The target, a Sphingobacterium response regulator transcription factor (possibly one domain of it): MEKVNIAIISNVRKLRCAYRILFDQDAQSPARIVLEGPSIETFGGKIDSLGKIDFLFLDYRLVLNNTALFFSLLNDYFPRTPIFLIVDKQHFKEAQRCTNYIKAFLSTDLHPAQLFSSIRETAKCHSYF

The starting binder, a nanobody: EVQLQASGGGLVQAGGSLRLSCAASGSISSIYSMAWYRQSPGKERELVAKSVGGRTYYADSVKGRFTISNDAAKNTVDLQMNSLKPEDTAVYYCNAYLDLSTGGGFIYLPVWGQGTQVTVSS

The predicted pose of the binder on its target:
């Protein structure tokens, strides 16, 4: 099974590093991080040259202000890309305003096996044509 | 996998009532919450009412007029809509959050039913 390409947007460097280590160092990883940065603006012009992005991992901190506007802008950069919103338990209620725009809510303390399984299941559905 | 089937939409005069029903099937033990959203042309889909663990939440625009209720035995969530206004005209969507968690963290997956049209004539 070919690995899926993930972009991650988070203003928390430690979080981006944790995901890169997780996917790069586990032989059972279904994914790789091919694009990462603290904001959408980081990616201006780069997206077209990097090829297909299969999933977007998005930090909830970036979207709670001006949610609709942010997702509209994000869709210009990553059209029809499933979005996994990374959020902790304490902020989950507020993050539910994002429900219209996302594929799933993922906690920051999710076990790797569950994360990998979720990615694999989503990849099966997304590959329908 | 969970499938949601919404029904009960239609055409009604202002001041009238409709009852929408959403039936869940499949892996229903994973359902964390159920809700109704609506979308008018040119607008974003908005939350109308939500049921989580026996608690209910309503958008301000429908409080006192709409009532969400669930039937655990039938795995349905209904939306009773009274005192309907032309502004309530929209496609109504049933939503569920699936809890796919198995450990200390969580995975919540929003799933959507097909929409059902509600049209309120003046």

The site centers on a target strand running from Ala104 to Ser107, flanked by helices bearing Phe92, Gln96, Thr99 and Gln114. The binder's CDR3 loop lies along this strand, while its framework reaches target Asn100 and Tyr101. Numbering is sequential along each chain, with no antibody scheme applied. All structures and binding effects here are computed and would need confirming by experiment.

## Position 105

Binder Gly105, in CDR3, only grazes target Ser107, Asp109 and Leu110. Does changing glycine 105 to tryptophan make the binder stick better?

No, predicted binding is far worse, and no reliable pose emerges. The loop may need glycine's small size or backbone freedom here.

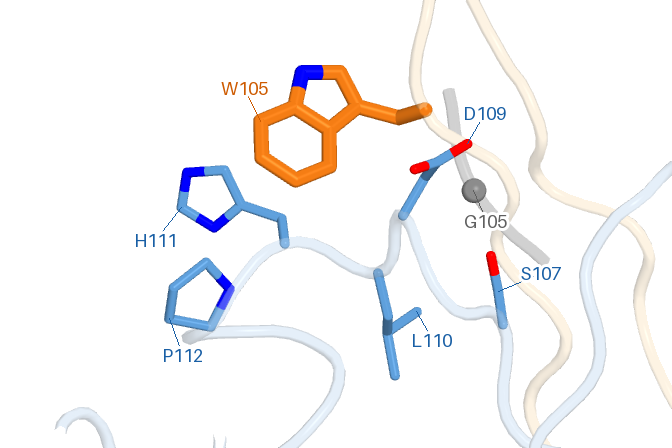
Glycine 105 to tryptophan near target Ser107, Asp109 and Leu110, with old side chains gray, new ones orange and target residues blue. The close-ups each come from a single predicted structure, whose polar contacts are dashed; only those that persist from model to model count as bonds in the text.

## Positions 104 and 106

In CDR3, Gly104 skims target Asp109 and His111. Binder Phe106 nestles against target Val87, Asp88, Lys89, Phe92, Phe105 and Ser107, its backbone hydrogen-bonding to Ser107. Do glycine 104 to phenylalanine and phenylalanine 106 to tryptophan weaken the binder?

Yes, it is predicted to be much weaker, with no dependable placement. Either larger side chain could crowd the interface.

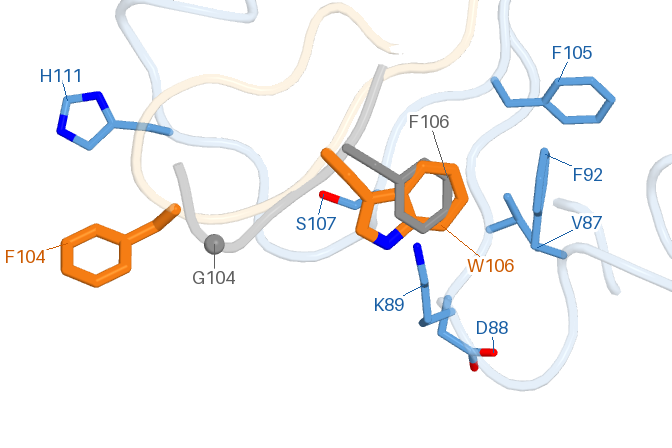
Glycine 104 to phenylalanine and phenylalanine 106 to tryptophan, with target Val87, Phe92, Phe105 and His111.

## Position 106

Binder Phe106 occupies that same pocket by target Val87 and Phe92. How should phenylalanine 106 to tyrosine alone rank against the best design so far?

Far below it in predicted binding, with no convincing pose. Only a hydroxyl is added, suggesting a pocket with no room or polar partner for it.

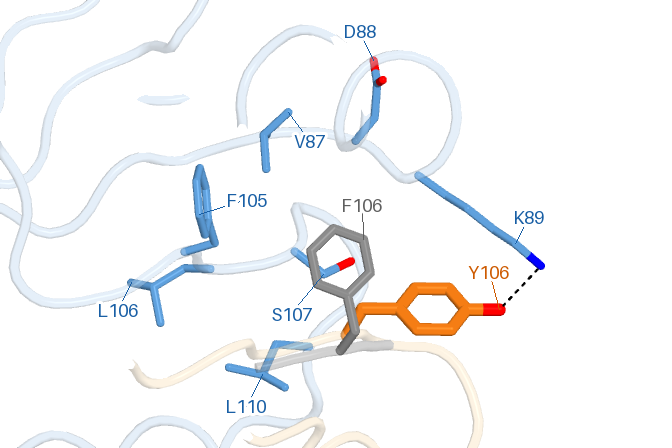
Phenylalanine 106 to tyrosine among target Val87, Asp88, Lys89 and Ser107.

## Positions 102 and 107

In CDR3, Thr102 hydrogen-bonds to target Gln114, and Ile107 rests on target Leu106, Leu110 and Gln114. How do threonine 102 to glutamine and isoleucine 107 to asparagine affect the binder?

The variant is expected to underperform badly, and its position on the target is uncertain. Asparagine probably suits the leucine patch poorly, though the longer glutamine may share the blame.

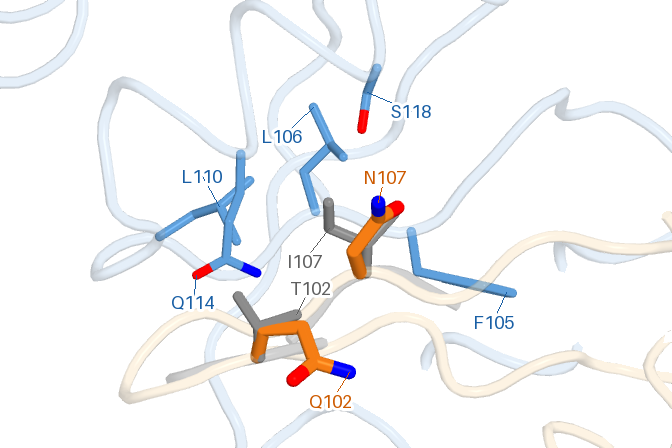
Threonine 102 to glutamine and isoleucine 107 to asparagine, laid onto the earlier pose beside target Leu106, Leu110 and Gln114.

## Positions 32 and 104

Binder Tyr32, in CDR1, brushes target Phe92, while binder Gly104 skims target Asp109 and His111. Would I regret ordering tyrosine 32 to histidine with glycine 104 to proline?

No, predicted binding improves, and both substitutions carry forward. Binder His32 makes no lasting contact, and Pro104 lightly meets target Asp109, Leu110, His111 and Gln114. Proline may stiffen the loop in a useful shape, but neither change is tested alone.

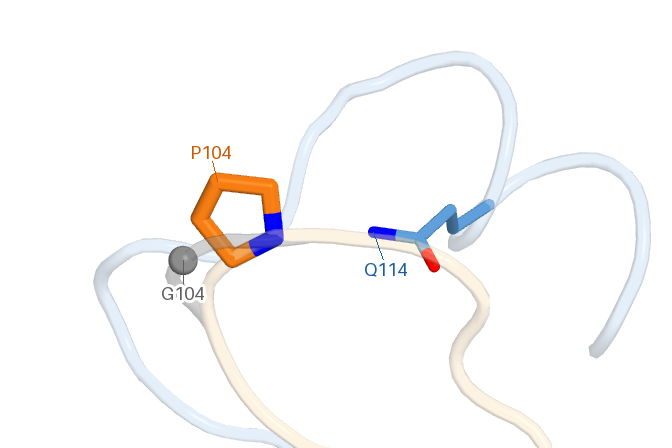
Glycine 104 to proline beside target Gln114.

## Positions 107 and 108

Binder Ile107 now contacts target Leu106, Leu110, Gln114 and Ser118. Its neighbor Tyr108 lies against target Phe92 and Phe105, pairing backbones with the latter. Do isoleucine 107 to valine and tyrosine 108 to threonine improve binding?

No, computed binding falls sharply, leaving no trustworthy pose. Both side chains shrink, probably sacrificing hydrophobic packing on either side of the target strand.

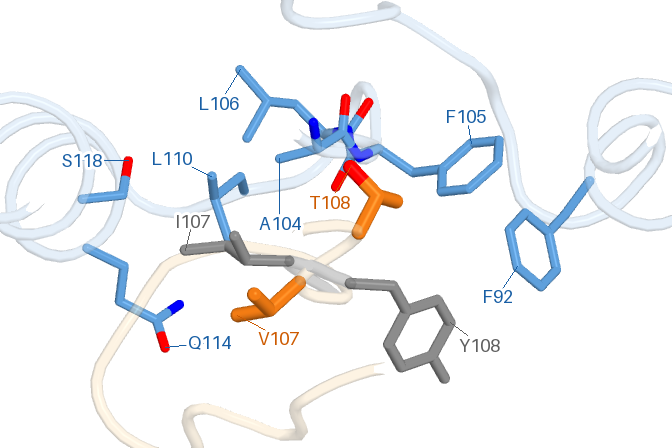
Isoleucine 107 to valine and tyrosine 108 to threonine, overlaid on the earlier pose with target Phe92, Phe105 and Leu106.

## Position 102

Binder Thr102 hydrogen-bonds to target Gln114 through both backbone and side chain. Does threonine 102 to serine weaken the binder?

No, predicted binding is about the same, and threonine stays. Serine keeps only faint contact with target Gln114, so those hydrogen bonds seem to contribute little.

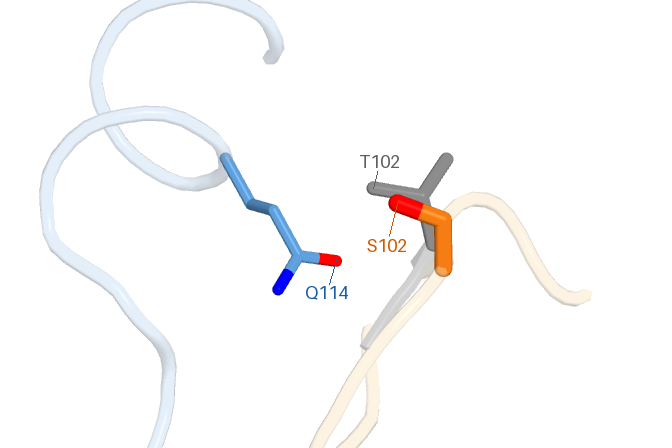
Threonine 102 to serine next to target Gln114.

## Position 97

Binder Tyr97, in CDR3, presses on target Phe92, Gln96, Thr99 and Phe105 and hydrogen-bonds to Thr99. Where should tyrosine 97 to leucine rank against the best design so far?

Above it in predicted binding, so leucine is kept. It touches the same residues only lightly, while binder Trp112 gains packing against target Asn100. Contacts alone explain little here; a smaller side chain may let the surfaces settle together.

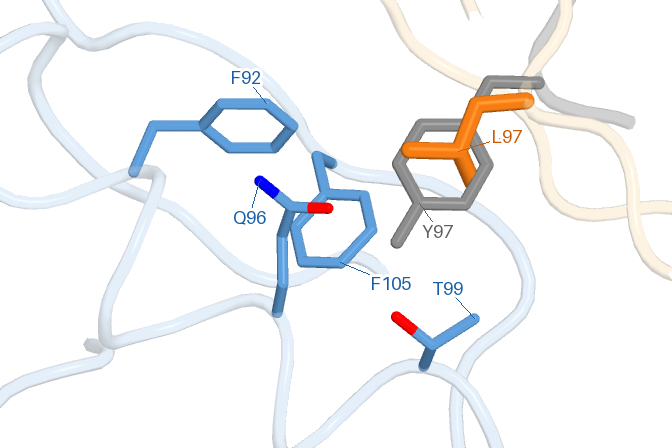
Tyrosine 97 to leucine facing target Phe92, Gln96, Thr99 and Phe105.

## Positions 104 and 105

The backbone of binder Pro104 now hydrogen-bonds to target Gln114, and binder Gly105 grazes target Ser107, Asp109 and Leu110. How do proline 104 to valine and glycine 105 to arginine compare with the best design so far?

They are predicted to do far worse, yielding no reliable pose. Replacing both proline and glycine may disrupt the loop's turn.

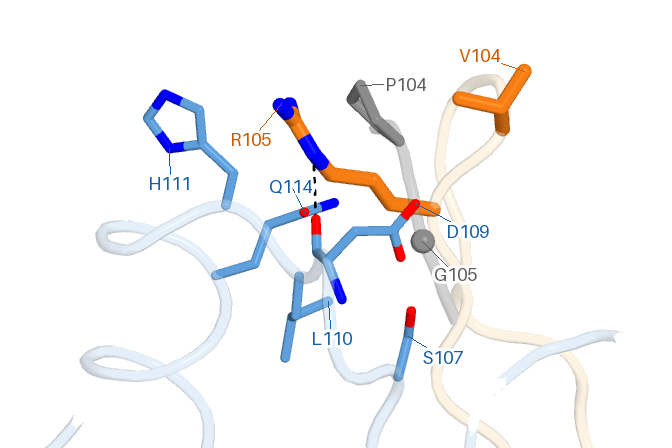
Proline 104 to valine and glycine 105 to arginine near target Asp109, His111 and Gln114.

## Position 54

Binder Gly54, in CDR2, has no steady contact with the target. Is glycine 54 to threonine an order I would regret?

Not really: expected binding is roughly unchanged, and glycine stays. Threonine makes no steady contact either, which probably explains the indifference.

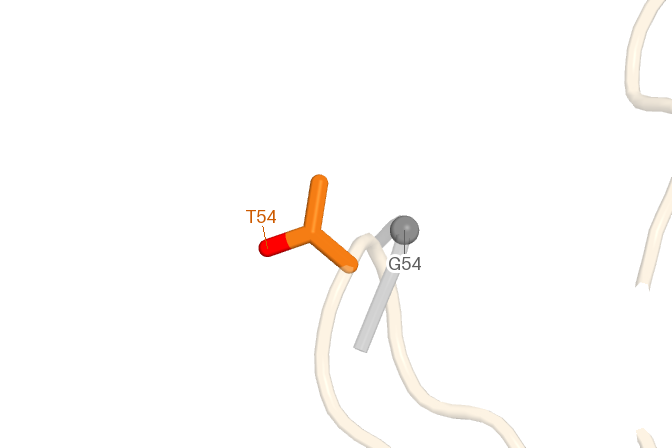
Glycine 54 to threonine, with no target residue close enough to draw.

## Positions 95 and 105

In CDR3, Asn95 brushes target Thr99, and Gly105 sits lightly by target Ser107, Asp109 and Leu110. Do asparagine 95 to threonine and glycine 105 to histidine strengthen binding?

No, predicted binding is much worse. Binder Thr95 loses touch with the target, although His105 packs against target Asp109, Leu110 and His111 and hydrogen-bonds to the Asp109 backbone. Binder Glu44 also gains packing on target Tyr101. These gains do not explain the drop, which may reflect loop strain without glycine or the change at 95.

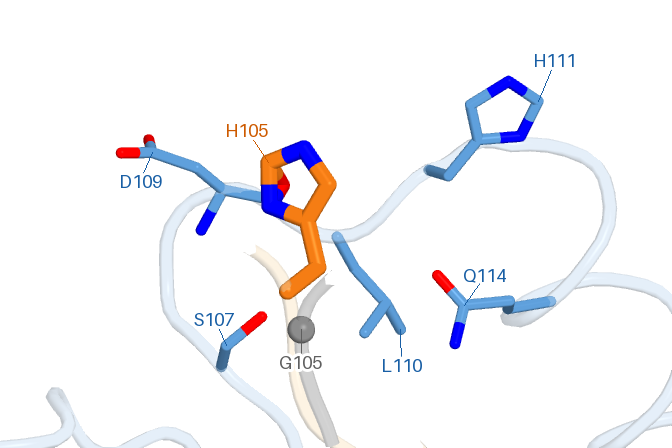
Glycine 105 to histidine beside target Asp109, Leu110 and His111.

## Positions 95 and 107

Binder Asn95 brushes target Thr99, and binder Ile107 rests on target Leu106, Leu110 and Gln114. Do asparagine 95 to lysine and isoleucine 107 to tyrosine make a weaker binder?

Yes, far weaker by prediction. Binder Lys95 still just reaches target Thr99, while Tyr107 meets target Phe84, Ala104, Leu106, Leu110 and Ser118. Binder Leu97 and Phe106 gain packing, but binder Lys50 loses its hydrogen bond to target Gln96. The ring may shift the binder, or the new charge may be poorly accommodated.

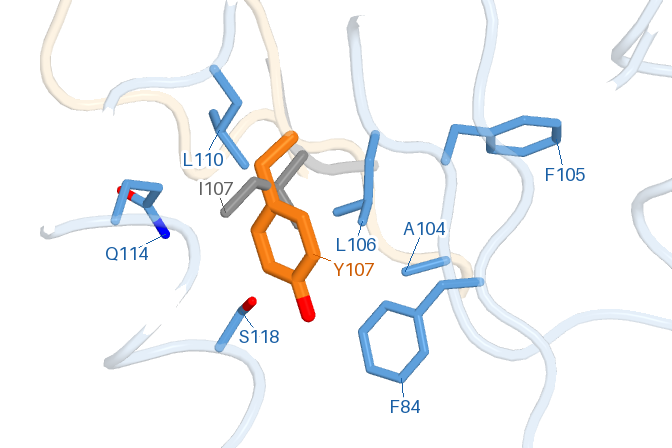
Isoleucine 107 to tyrosine among target Phe84, Leu106, Leu110 and Ser118.

## Position 108

Binder Tyr108 lies against target Phe92 and Phe105, sharing a backbone hydrogen bond with Phe105. How should tyrosine 108 to aspartate rank against the best design so far?

Far below it in computed binding, without a credible pose. A short, charged side chain is probably a poor partner for two aromatic rings.

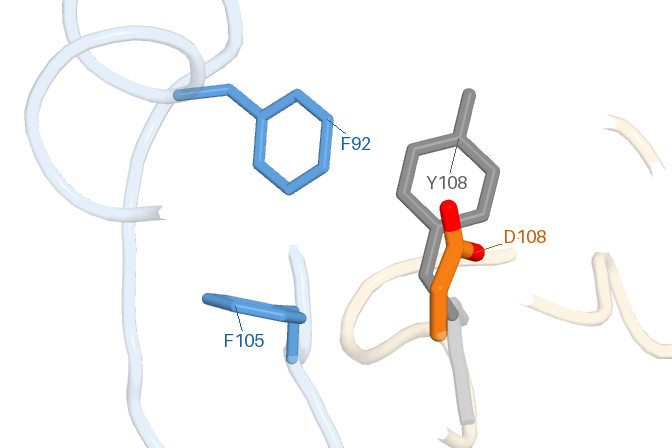
Tyrosine 108 to aspartate, laid onto the earlier pose with target Phe92 and Phe105.

## Positions 32 and 110

Binder His32 now grazes target Phe92, and binder Pro110, in CDR3, rests on target Thr99. How do histidine 32 to tyrosine and proline 110 to leucine affect the binder?

The variant is predicted to outperform the best design so far, and both changes stay. The restored Tyr32 packs against target Phe92. Binder Leu110 contacts target Thr99, Ile102, Lys103 and Phe105 and forms a backbone hydrogen bond with Lys103. Framework contacts also shift around target Asn100 and Tyr101. Unlike proline, leucine has a backbone NH that could extend strand pairing, though either substitution may contribute.

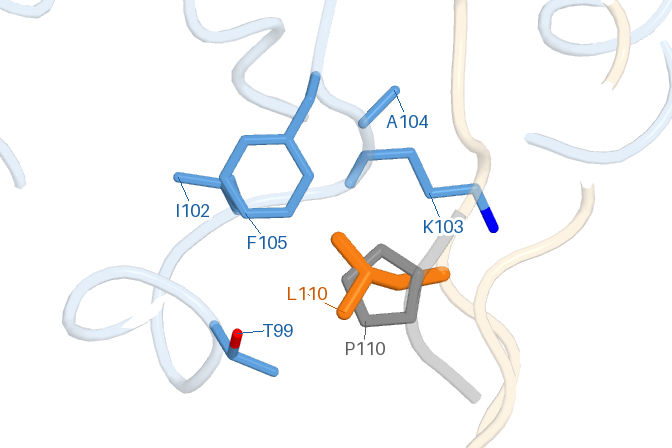
Proline 110 to leucine with target Thr99, Ile102, Lys103 and Phe105.

## Positions 97 and 105

Binder Leu97 now leans on target Phe105, while binder Gly105 skims target Ser107, Asp109 and Leu110. Would I regret ordering leucine 97 to phenylalanine with glycine 105 to tyrosine?

Probably: predicted binding drops steeply, with no dependable pose. Every variant replacing this glycine fares badly, making it the likelier cause, but a ring at 97 may also hurt.

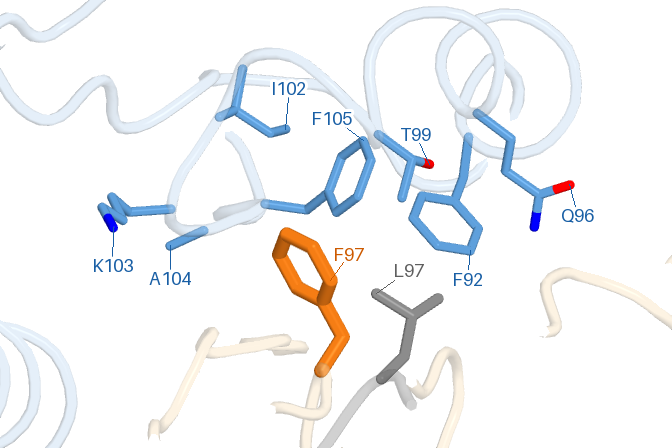
Leucine 97 to phenylalanine near target Phe92, Gln96, Thr99 and Phe105.

## Positions 57 and 110

Binder Tyr57, in CDR2, makes no steady target contact. Binder Leu110 touches target Thr99, Ile102, Lys103 and Phe105. Do tyrosine 57 to aspartate and leucine 110 to valine make the binder stick better?

Yes, predicted binding improves, and both are kept. Binder Asp57 makes no steady contact either. Val110 lets go of target Ile102 but keeps the rest, including the backbone bond to Lys103, and binder Ile107 gains packing on target Gln114. Valine's preference for strands may help, though an effect of aspartate cannot be excluded.

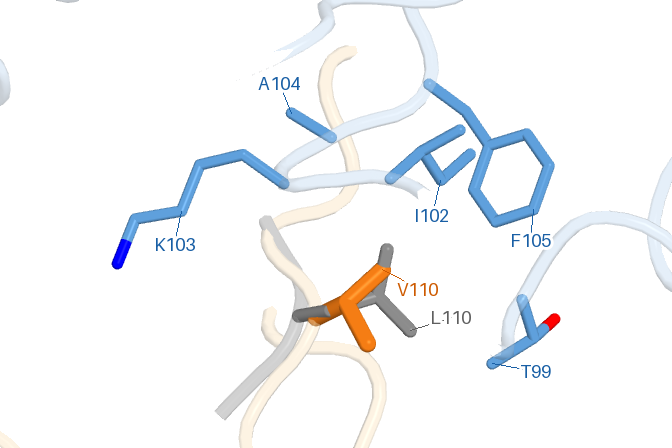
Leucine 110 to valine beside target Thr99, Lys103 and Phe105.

## What this target wants

This last variant is the best overall, with a confidently modelled interface and far better predicted binding than the start. It carries tyrosine 57 to aspartate, tyrosine 97 to leucine, glycine 104 to proline and proline 110 to valine.

Its sequence: EVQLQASGGGLVQAGGSLRLSCAASGSISSIYSMAWYRQSPGKERELVAKSVGGRTDYADSVKGRFTISNDAAKNTVDLQMNSLKPEDTAVYYCNALLDLSTGPGFIYLVVWGQGTQVTVSS

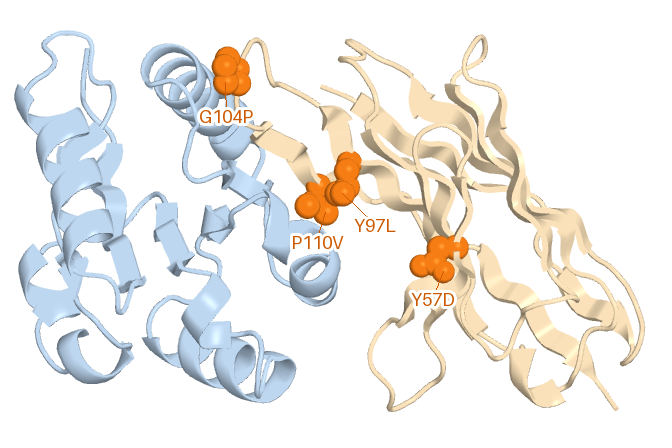
The final complex, with the target pale blue, the binder pale orange and side chains that differ from the start as orange spheres.

The predictions favor a CDR3 whose residues 106, 108 and 110 pair backbones with target Ser107, Phe105 and Lys103. They favor phenylalanine at binder position 106, isoleucine at 107 against the target's leucines, and tyrosine at 108 against its phenylalanines. Leucine suits 97, while valine at 110 and proline at 104 appear helpful, though each arrives with another change. Around this core, binder Tyr32 covers target Phe92, and binder Glu44, Arg45 and Lys50 hydrogen-bond to target Tyr101, Asn100 and Gln96, respectively.

Binder positions 54 and 102 tolerate the small polar replacements tried. The predictions argue against bulky replacements for Gly105, a larger ring at 106, a short polar or charged residue at 108 and, less certainly, replacing Ile107 or Asn95.